The target was a ferredoxin thioredoxin reductase alpha chain domain-containing protein from the Terrabacteria group.

Target sequence: MQDGVKENFPVGSHVRVKESVIIYHHPEHRKEAFDIKGMEGEVIAVIKEWQSRPVSANYPVYVKFDKKFRAHLQESEIELV

Starting antibody Fv, with each chain numbered sequentially: VH: QVQLQESGPGLVKPSETLSLTCTVSGFSVSSYYLHWVRQAPGKGLEWLGVIYTRGGTNYNTPFTSRLTISVDTSKNQFSLKLSSVTAADTAVYYCARESSRTLAHWGQGTLVTVSS VL: EIVLTQSPDFQSVTPKEKVTITCRASQSVEMAVHWYQQKPDQSPKLLIKHAKILESGIPSRFSGSGSGTDFTLTINSLEAEDAATYYCQQMKGLPYTFGQGTKLEIK

The two are predicted to dock like this:
Amino acid sequence: MQDGVKENFPVGSHVRVKESVIIYHHPEHRKEAFDIKGMEGEVIAVIKEWQSRPVSANYPVYVKFDKKFRAHLQESEIELV
Amino acid sequence: QVQLQESGPGLVKPSETLSLTCTVSGFSVSSYYLHWVRQAPGKGLEWLGVIYTRGGTNYNTPFTSRLTISVDTSKNQFSLKLSSVTAADTAVYYCARESSRTLAHWGQGTLVTVSS
Amino acid sequence: EIVLTQSPDFQSVTPKEKVTITCRASQSVEMAVHWYQQKPDQSPKLLIKHAKILESGIPSRFSGSGSGTDFTLTINSLEAEDAATYYCQQMKGLPYTFGQGTKLEIK
Repeated sequence: MQDGVKENFPVGSHVRVKESVIIYHHPEHRKEAFDIKGMEGEVIAVIKEWQSRPVSANYPVYVKFDKKFRAHLQESEIELV
Repeated sequence: QVQLQESGPGLVKPSETLSLTCTVSGFSVSSYYLHWVRQAPGKGLEWLGVIYTRGGTNYNTPFTSRLTISVDTSKNQFSLKLSSVTAADTAVYYCARESSRTLAHWGQGTLVTVSS
Repeated sequence: EIVLTQSPDFQSVTPKEKVTITCRASQSVEMAVHWYQQKPDQSPKLLIKHAKILESGIPSRFSGSGSGTDFTLTINSLEAEDAATYYCQQMKGLPYTFGQGTKLEIK
């Protein structure tokens, strides 16, 4: 198998947050626990293992929701739209 | 309907490998971050490690050389192997599934005693 | 490693009283503190997530507050079934850690 990497949510995917995800850096809700469940966005990066030093990326999927808000998510937290 | 259940030998001899399996239902082991936690009798909770959906792992510092967490997608199970055990590894072992970035779902636990 | 210190270690309480348990983190964990209840011979049960959010199915007498390094679990009117050991946990930074636990008993 030449390419063993499968992308469930490749860059460019349109996704929706399907479960409660609490974040603390929303521009209009700083220092607050803010739930982004139901928000939609586009995958703009996926963190992968790099050079023999695997990155333990708890949140490998980087999603842009609007011009001012992006978040790193787990694959289990999103679904394709 | 999310369920997790630990299984494996209740007694392990010192210096041998402790091996446990968590059988899950209501979800796929390949879709969620999965954890092991233990509790020595009368003591508090100790996080052991996590396996991610892409197969990467992180282990608590004291266990990095002895602990292996792995997944068997065909059986919908994930497992723990802890090598070179001593009496200090006697504990109730729990498997857990991460949801909403917390340990929301737990197995009922299984006691493993390390004794000659 | 982020150390969580709970207070008190043990408390004997009368039904219907208000109970407060604290958890202090050795460095900021923002709001990534979660509270679990564990009854004898049972697995832990999630009560409060992200410092303040009540888990579905948990009685409203339980509440949480705090951010950064100082967190509080409150039981506003203790019931007999609330006798248990309570743990805080942080999931901000690896390795994830638990507090040492607070055992509540009924007088």

All structures and outcomes below were computed rather than measured, and real binding may differ.

## Round 1

The heavy-chain T53N + light-chain H50I variant was predicted to engage the target more strongly than the starting design. It became the parent, the design on which further replacements were made. In CDR-H2, Asn53 kept threonine's hydrogen bond to target Glu75. In CDR-L2, Ile50 still lay against target Ile22 but exchanged histidine's hydrogen bond to target Tyr24 for nonpolar packing. Neither replacement could be credited alone.

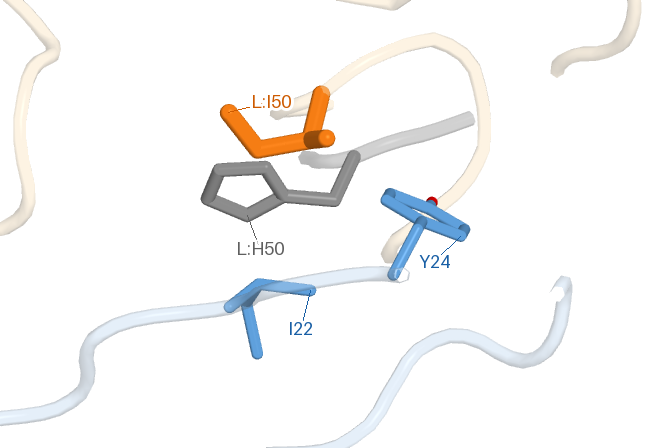
Light-chain H50I beside target Ile22 and Tyr24, with the old side chain gray, the new one orange and target residues blue. Dashes in these pictures mark polar contacts in a single prediction; some don't hold up in repeat predictions, and the text doesn't count them.

## Round 2

For heavy-chain R54W + light-chain K49S, the expectation was weaker binding, and the parent was kept. Arg54 in CDR-H2 had formed a salt bridge with target Glu75; uncharged tryptophan rested on target Ala57 and Pro60 instead. The light-chain framework replacement removed only a faint contact with target Ser20. The antibody also shifted on the target, perhaps because the charge pair was gone.

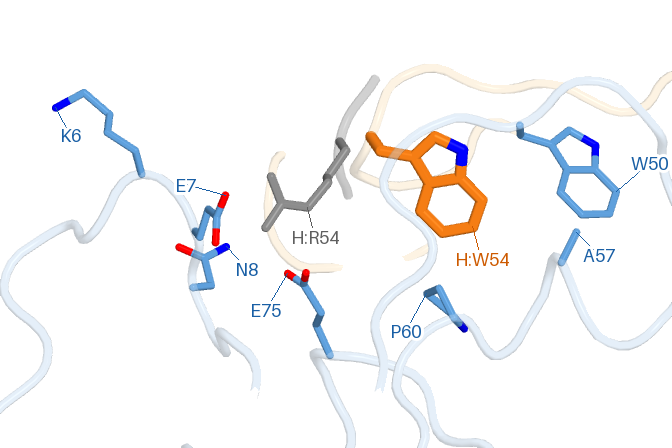
Heavy-chain R54W near target Ala57, Pro60 and Glu75.

## Round 3

Heavy-chain S31K was expected to improve binding and was carried forward. Both serine and lysine at this CDR-H1 position merely grazed target Ser76, so the local contacts did not explain the gain. Elsewhere, heavy-chain Gly56 gained a backbone-to-backbone hydrogen bond with target Val55, while heavy-chain Tyr52 traded its hydrogen bond to target Asn58 for packing against target Ser56.

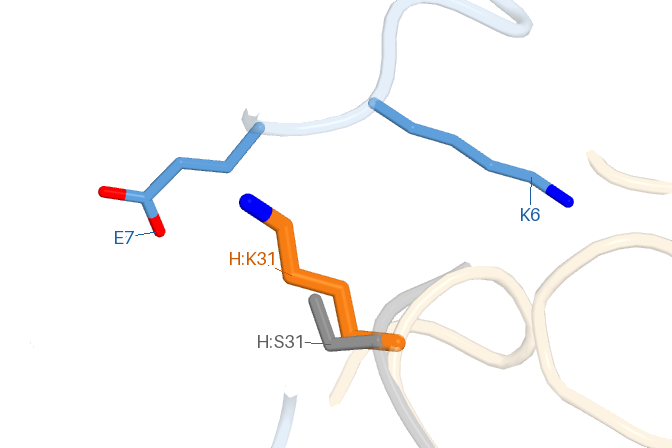
Heavy-chain S31K with target Lys6 and Glu7.

## Round 4

The predicted affinity of heavy-chain N53T + light-chain M31F came out far behind that of the parent. Thr53 scarcely reached target Glu75, although it had bonded there in the starting design. In CDR-L1, Phe31 lay against target Tyr24 as methionine had. Heavy-chain Arg54 gained a salt bridge to target Glu7, but heavy-chain Gly56 lost its backbone bond. The lost hydrogen bonds may have outweighed the new charge pair.

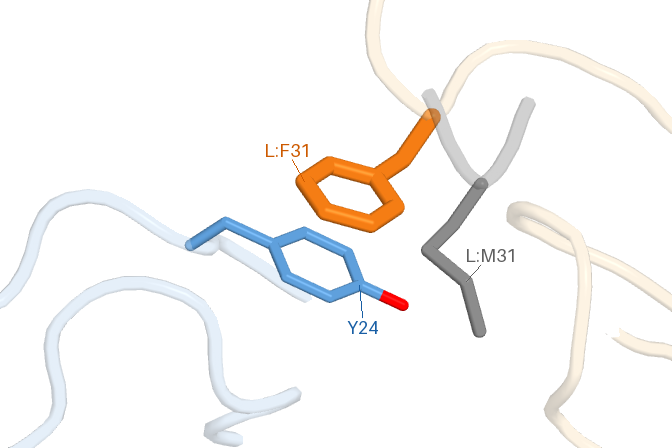
Light-chain M31F beside target Tyr24.

## Round 5

The heavy-chain R54K + G56S variant was predicted to associate less readily than the parent. Lys54 kept the salt bridge to target Glu75 and added one to target Glu7, but Ser56 lacked glycine's bond to target Val55. Glycine adopts backbone angles that other residues tolerate poorly, so serine may have altered the loop's shape.

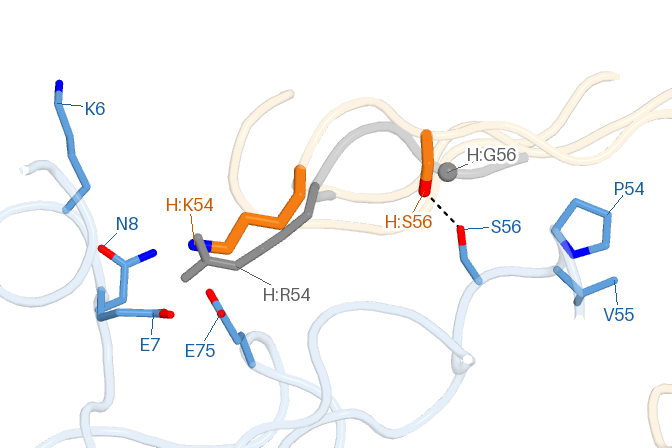
Heavy-chain R54K + G56S near target Glu7, Val55 and Glu75.

## Round 6

Heavy-chain G55N received a computed verdict of strongly detrimental. Gly55 had only brushed target Pro54 and Val55, and asparagine made no lasting contact. Yet the antibody moved, parting heavy-chain Tyr52 from target Ser56 and heavy-chain Gly56 from target Val55. This glycine probably mattered for the conformation it allowed its CDR-H2 neighbors.

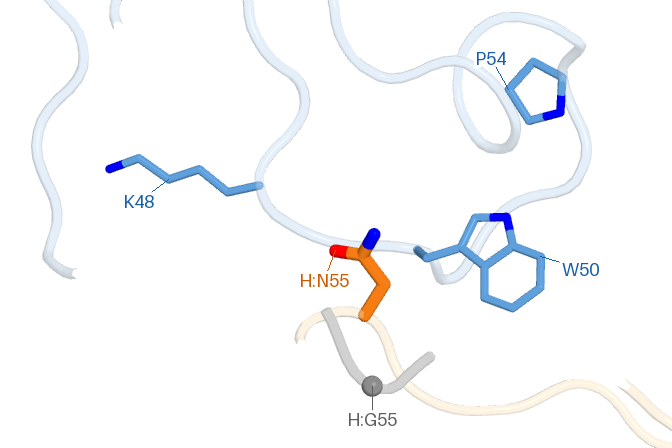
Heavy-chain G55N with target Lys48, Trp50 and Pro54.

## Round 7

The heavy-chain Y33F + S100G variant was predicted to engage the target far less strongly than the parent, and it could not be placed reliably. Tyr33 in CDR-H1 had hydrogen-bonded to the backbone of target Asn58 and packed against target Asn58 and Gln74. Ser100 in CDR-H3 had bonded to the backbone of target Ser20. Each replacement removed a hydroxyl group, and either loss could have been responsible.

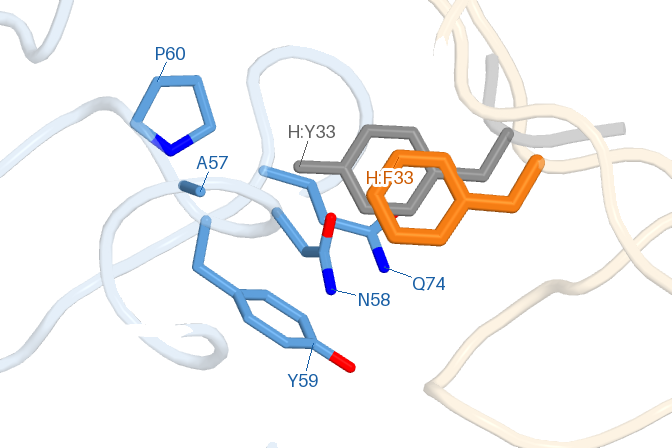
Heavy-chain Y33F near target Asn58 and Gln74.

## Round 8

For heavy-chain N53F + G55A, the expectation was much weaker binding. No dependable binding geometry emerged, so the new contacts were unknown. Phenylalanine could not supply asparagine's hydrogen bond to target Glu75, and alanine may have strained the loop at a glycine already found sensitive in round 6.

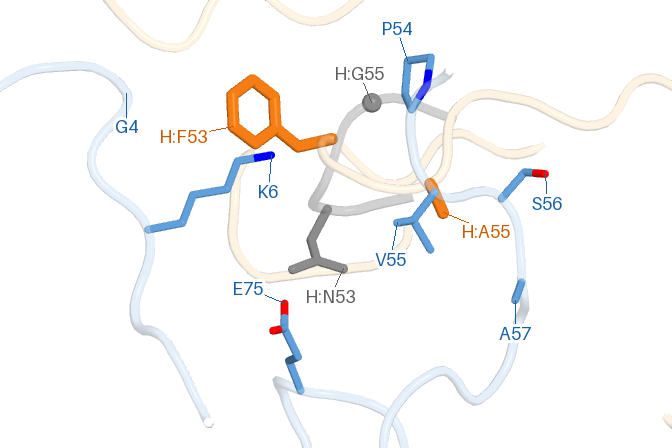
Heavy-chain N53F + G55A overlaid on the parent's pose, near target Pro54, Val55 and Glu75.

## Round 9

Heavy-chain R54K + light-chain I50H was expected to weaken binding. His50 restored a hydrogen bond to target Tyr24, which also gained contacts from light-chain Glu30 and Met31, and heavy-chain Tyr52 bonded to target Asn58 again. Lys54 retained the salt bridge to target Glu75, but heavy-chain Gly56 lost its bond to target Val55. Both Lys54 variants shared this loss, suggesting that arginine supplied more than charge.

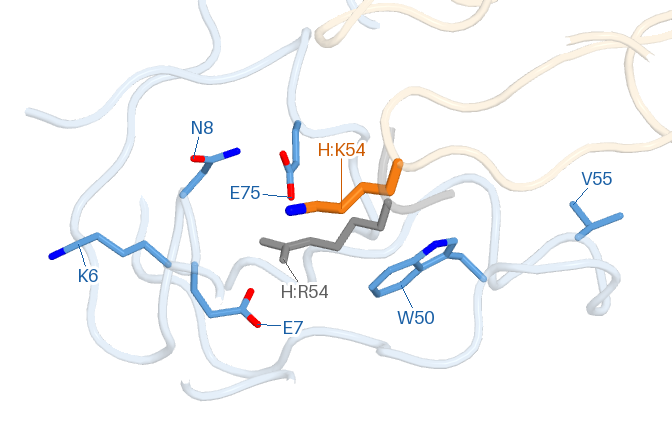
Heavy-chain R54K near target Glu7, Val55 and Glu75.

## Round 10

The computed affinity of heavy-chain Y33H + T57Q fell far behind that of the parent. His33 preserved tyrosine's contacts and added a hydrogen bond to target Asn58, while Gln57 gave up a marginal contact with target Ser56. Heavy-chain Arg54 gained packing against target Pro60, and heavy-chain Gly56 again lost its backbone bond. These modest changes did not readily explain so large a decline.

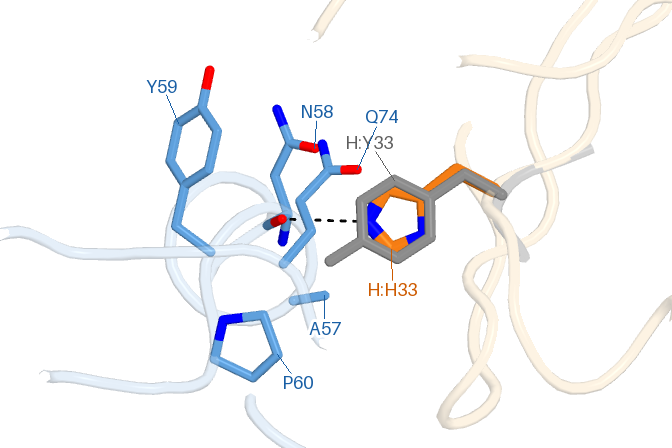
Heavy-chain Y33H near target Asn58 and Gln74.

## Round 11

The heavy-chain Y52T variant was predicted to associate less readily than the parent. Tyrosine had rested against target Ser56, whereas the shorter threonine found no stable partner. The bond between heavy-chain Gly56 and target Val55 also disappeared, suggesting that the aromatic ring helped seat CDR-H2.

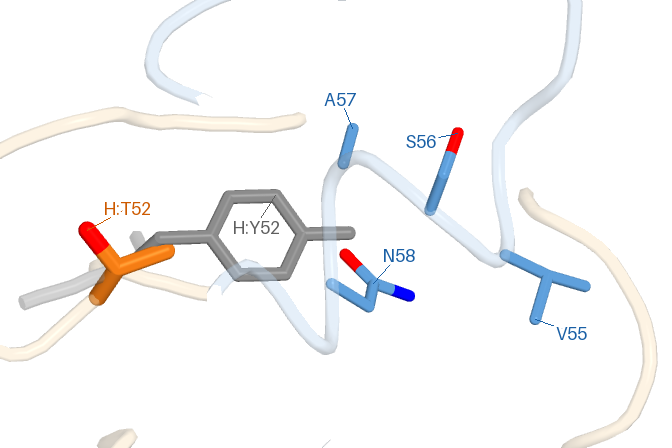
Heavy-chain Y52T beside target Val55, Ser56 and Asn58.

## Round 12

Heavy-chain Y33M + Y52T received a computed verdict of strongly detrimental, with no trustworthy model of the complex. Because Y52T alone had cost less, the further decline pointed to Y33M. Methionine offered neither the ring nor the hydroxyl with which Tyr33 had presumably held target Asn58 and Gln74.

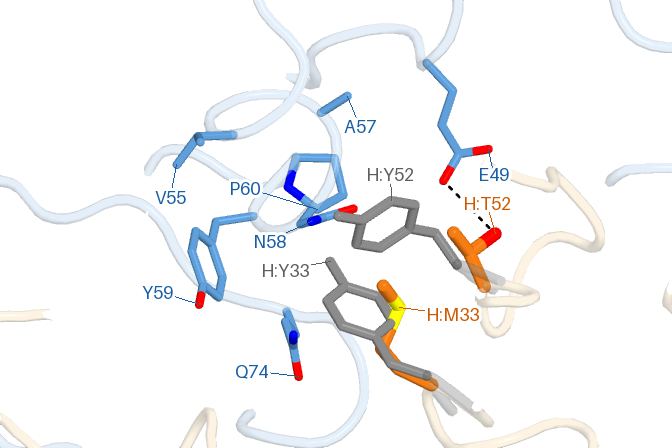
Heavy-chain Y33M + Y52T near target Val55, Asn58 and Gln74.

## Round 13

The light-chain M31L + I50H variant was predicted to engage the target more strongly than the parent, and took its place. Where methionine had contacted only target Tyr24, Leu31 also reached target Glu32 and Ala33, and its backbone hydrogen-bonded to that tyrosine. His50 kept the contact with target Ile22 while both packing against and bonding to target Tyr24. Light-chain Glu30 and Ala32 joined in around the same ring. This fuller enclosure plausibly produced the gain, although neither replacement was tested alone.

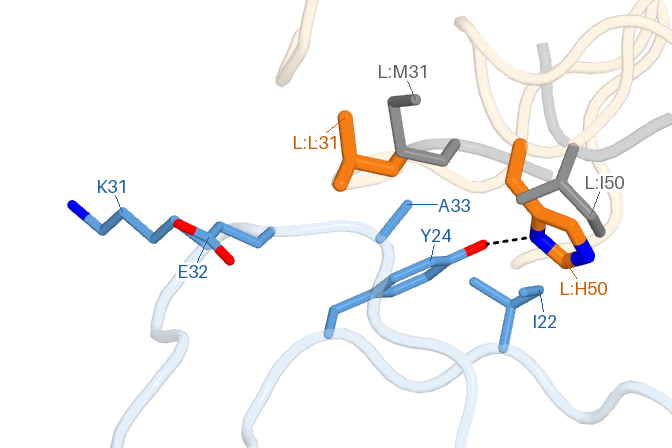
Light-chain M31L + I50H with target Ile22, Tyr24, Glu32 and Ala33.

## Round 14

For light-chain E30L, the expectation was weaker binding than the new parent's. Leucine lay against target Tyr24 just as glutamate had, so the contacts offered no explanation. A charged side chain may simply have suited this CDR-L1 position better.

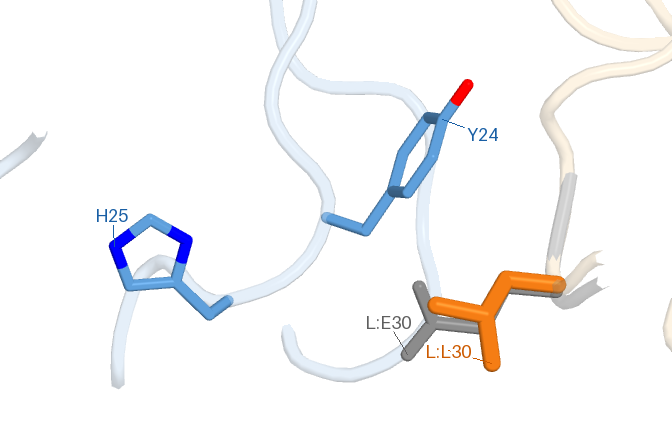
Light-chain E30L beside target Tyr24 and His25.

## Round 15

Heavy-chain E98L + light-chain L31V was expected to weaken binding greatly. In CDR-H3, nonpolar Leu98 could not maintain glutamate's hydrogen bond to target Gln74. The shorter Val31 still touched target Tyr24 but lost its backbone bond there and no longer reached target Glu32 or Ala33. Light-chain Glu30 and Ala32 also released the tyrosine. Added packing of heavy-chain Ser100 against target Ser20 apparently did not compensate.

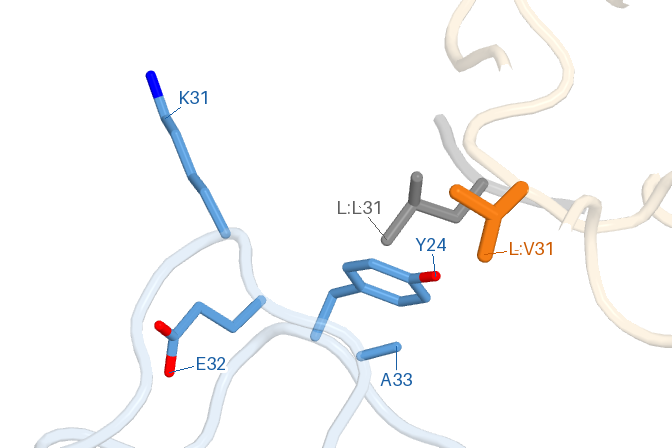
Light-chain L31V with target Tyr24, Glu32 and Ala33.

## Round 16

The predicted affinity of heavy-chain R54Y + light-chain L31F came out behind that of the parent. Tyr54 exchanged the salt bridge to target Glu75 for packing and a hydrogen bond at target Ala57, and heavy-chain Tyr52 and Gly56 lost contacts. Phe31 preserved leucine's packing, but neither its backbone nor that of light-chain Ala32 bonded to target Tyr24. These losses seemingly outweighed new CDR-H3 contacts with target Glu19 and Ser20.

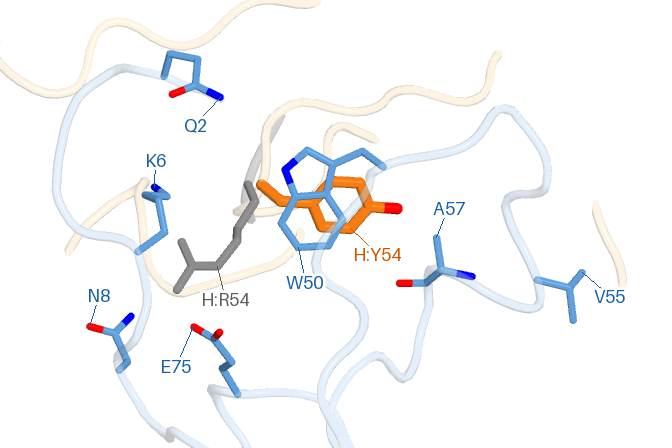
Heavy-chain R54Y near target Val55, Ala57 and Glu75.

## Round 17

The light-chain E30T + Y96H variant was predicted to associate far less readily than the parent. In CDR-L3, His96 lost tyrosine's hydrogen bond to target Asn58, probably for lack of reach. Thr30 only skimmed target Tyr24, and light-chain Ala32 and His50 ceased to pack against it. With separate patches disturbed together, the cost could not be apportioned.

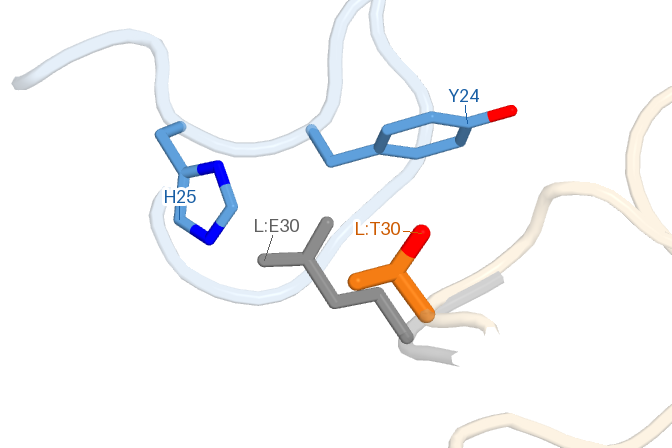
Light-chain E30T beside target Tyr24 and His25.

## The resulting design

The best design overall came from round 13: VH: QVQLQESGPGLVKPSETLSLTCTVSGFSVSKYYLHWVRQAPGKGLEWLGVIYNRGGTNYNTPFTSRLTISVDTSKNQFSLKLSSVTAADTAVYYCARESSRTLAHWGQGTLVTVSS VL: EIVLTQSPDFQSVTPKEKVTITCRASQSVELAVHWYQQKPDQSPKLLIKHAKILESGIPSRFSGSGSGTDFTLTINSLEAEDAATYYCQQMKGLPYTFGQGTKLEIK

It carried heavy-chain S31K + T53N and light-chain M31L, with light-chain position 50 returned to its original histidine. Its predicted binding was far better than the starting design's, and its interface was modelled with moderate confidence.

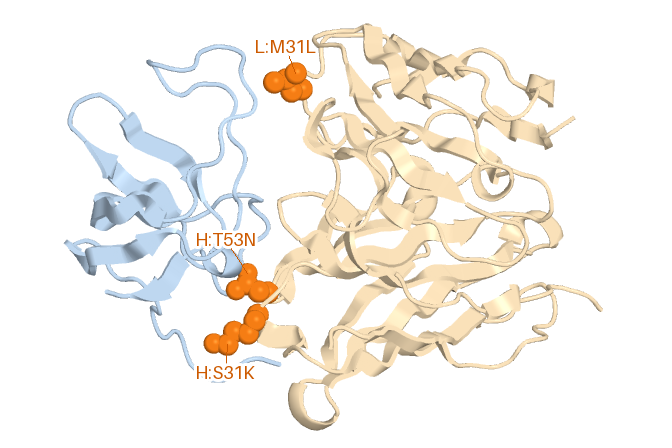
The whole final complex, with the target pale blue, the binder pale orange and the side chains that differ from the start as orange spheres.

## What the target favored

The predictions favored a light chain that surrounded target Tyr24 with both packing and hydrogen bonds, using Glu30, Leu31, Ala32 and His50. Around target Asn58 and Gln74, they favored tyrosines at heavy-chain 33 and light-chain 96 and a hydrogen-bonding glutamate at heavy-chain 98. Target Glu75 was best met by a polar asparagine and a positive arginine at heavy-chain 53 and 54. Many of these preferences rested on paired replacements.

Single replacements supported light-chain Glu30 and heavy-chain Lys31, Tyr52 and Gly55. The last two appeared to hold the backbone of heavy-chain Gly56 against target Val55. Heavy-chain Ser100 bonded to target Ser20, and heavy-chain Arg101 contacted target Tyr59, His72 and Glu77 but was never varied.

The predictions disfavored variants that added side chains to the CDR-H2 glycines, replaced the interface tyrosines or heavy-chain Arg54, or put valine or phenylalanine at light-chain 31. Contacts gained elsewhere did not make up for unsettling CDR-H2 or loosening the hold on target Tyr24.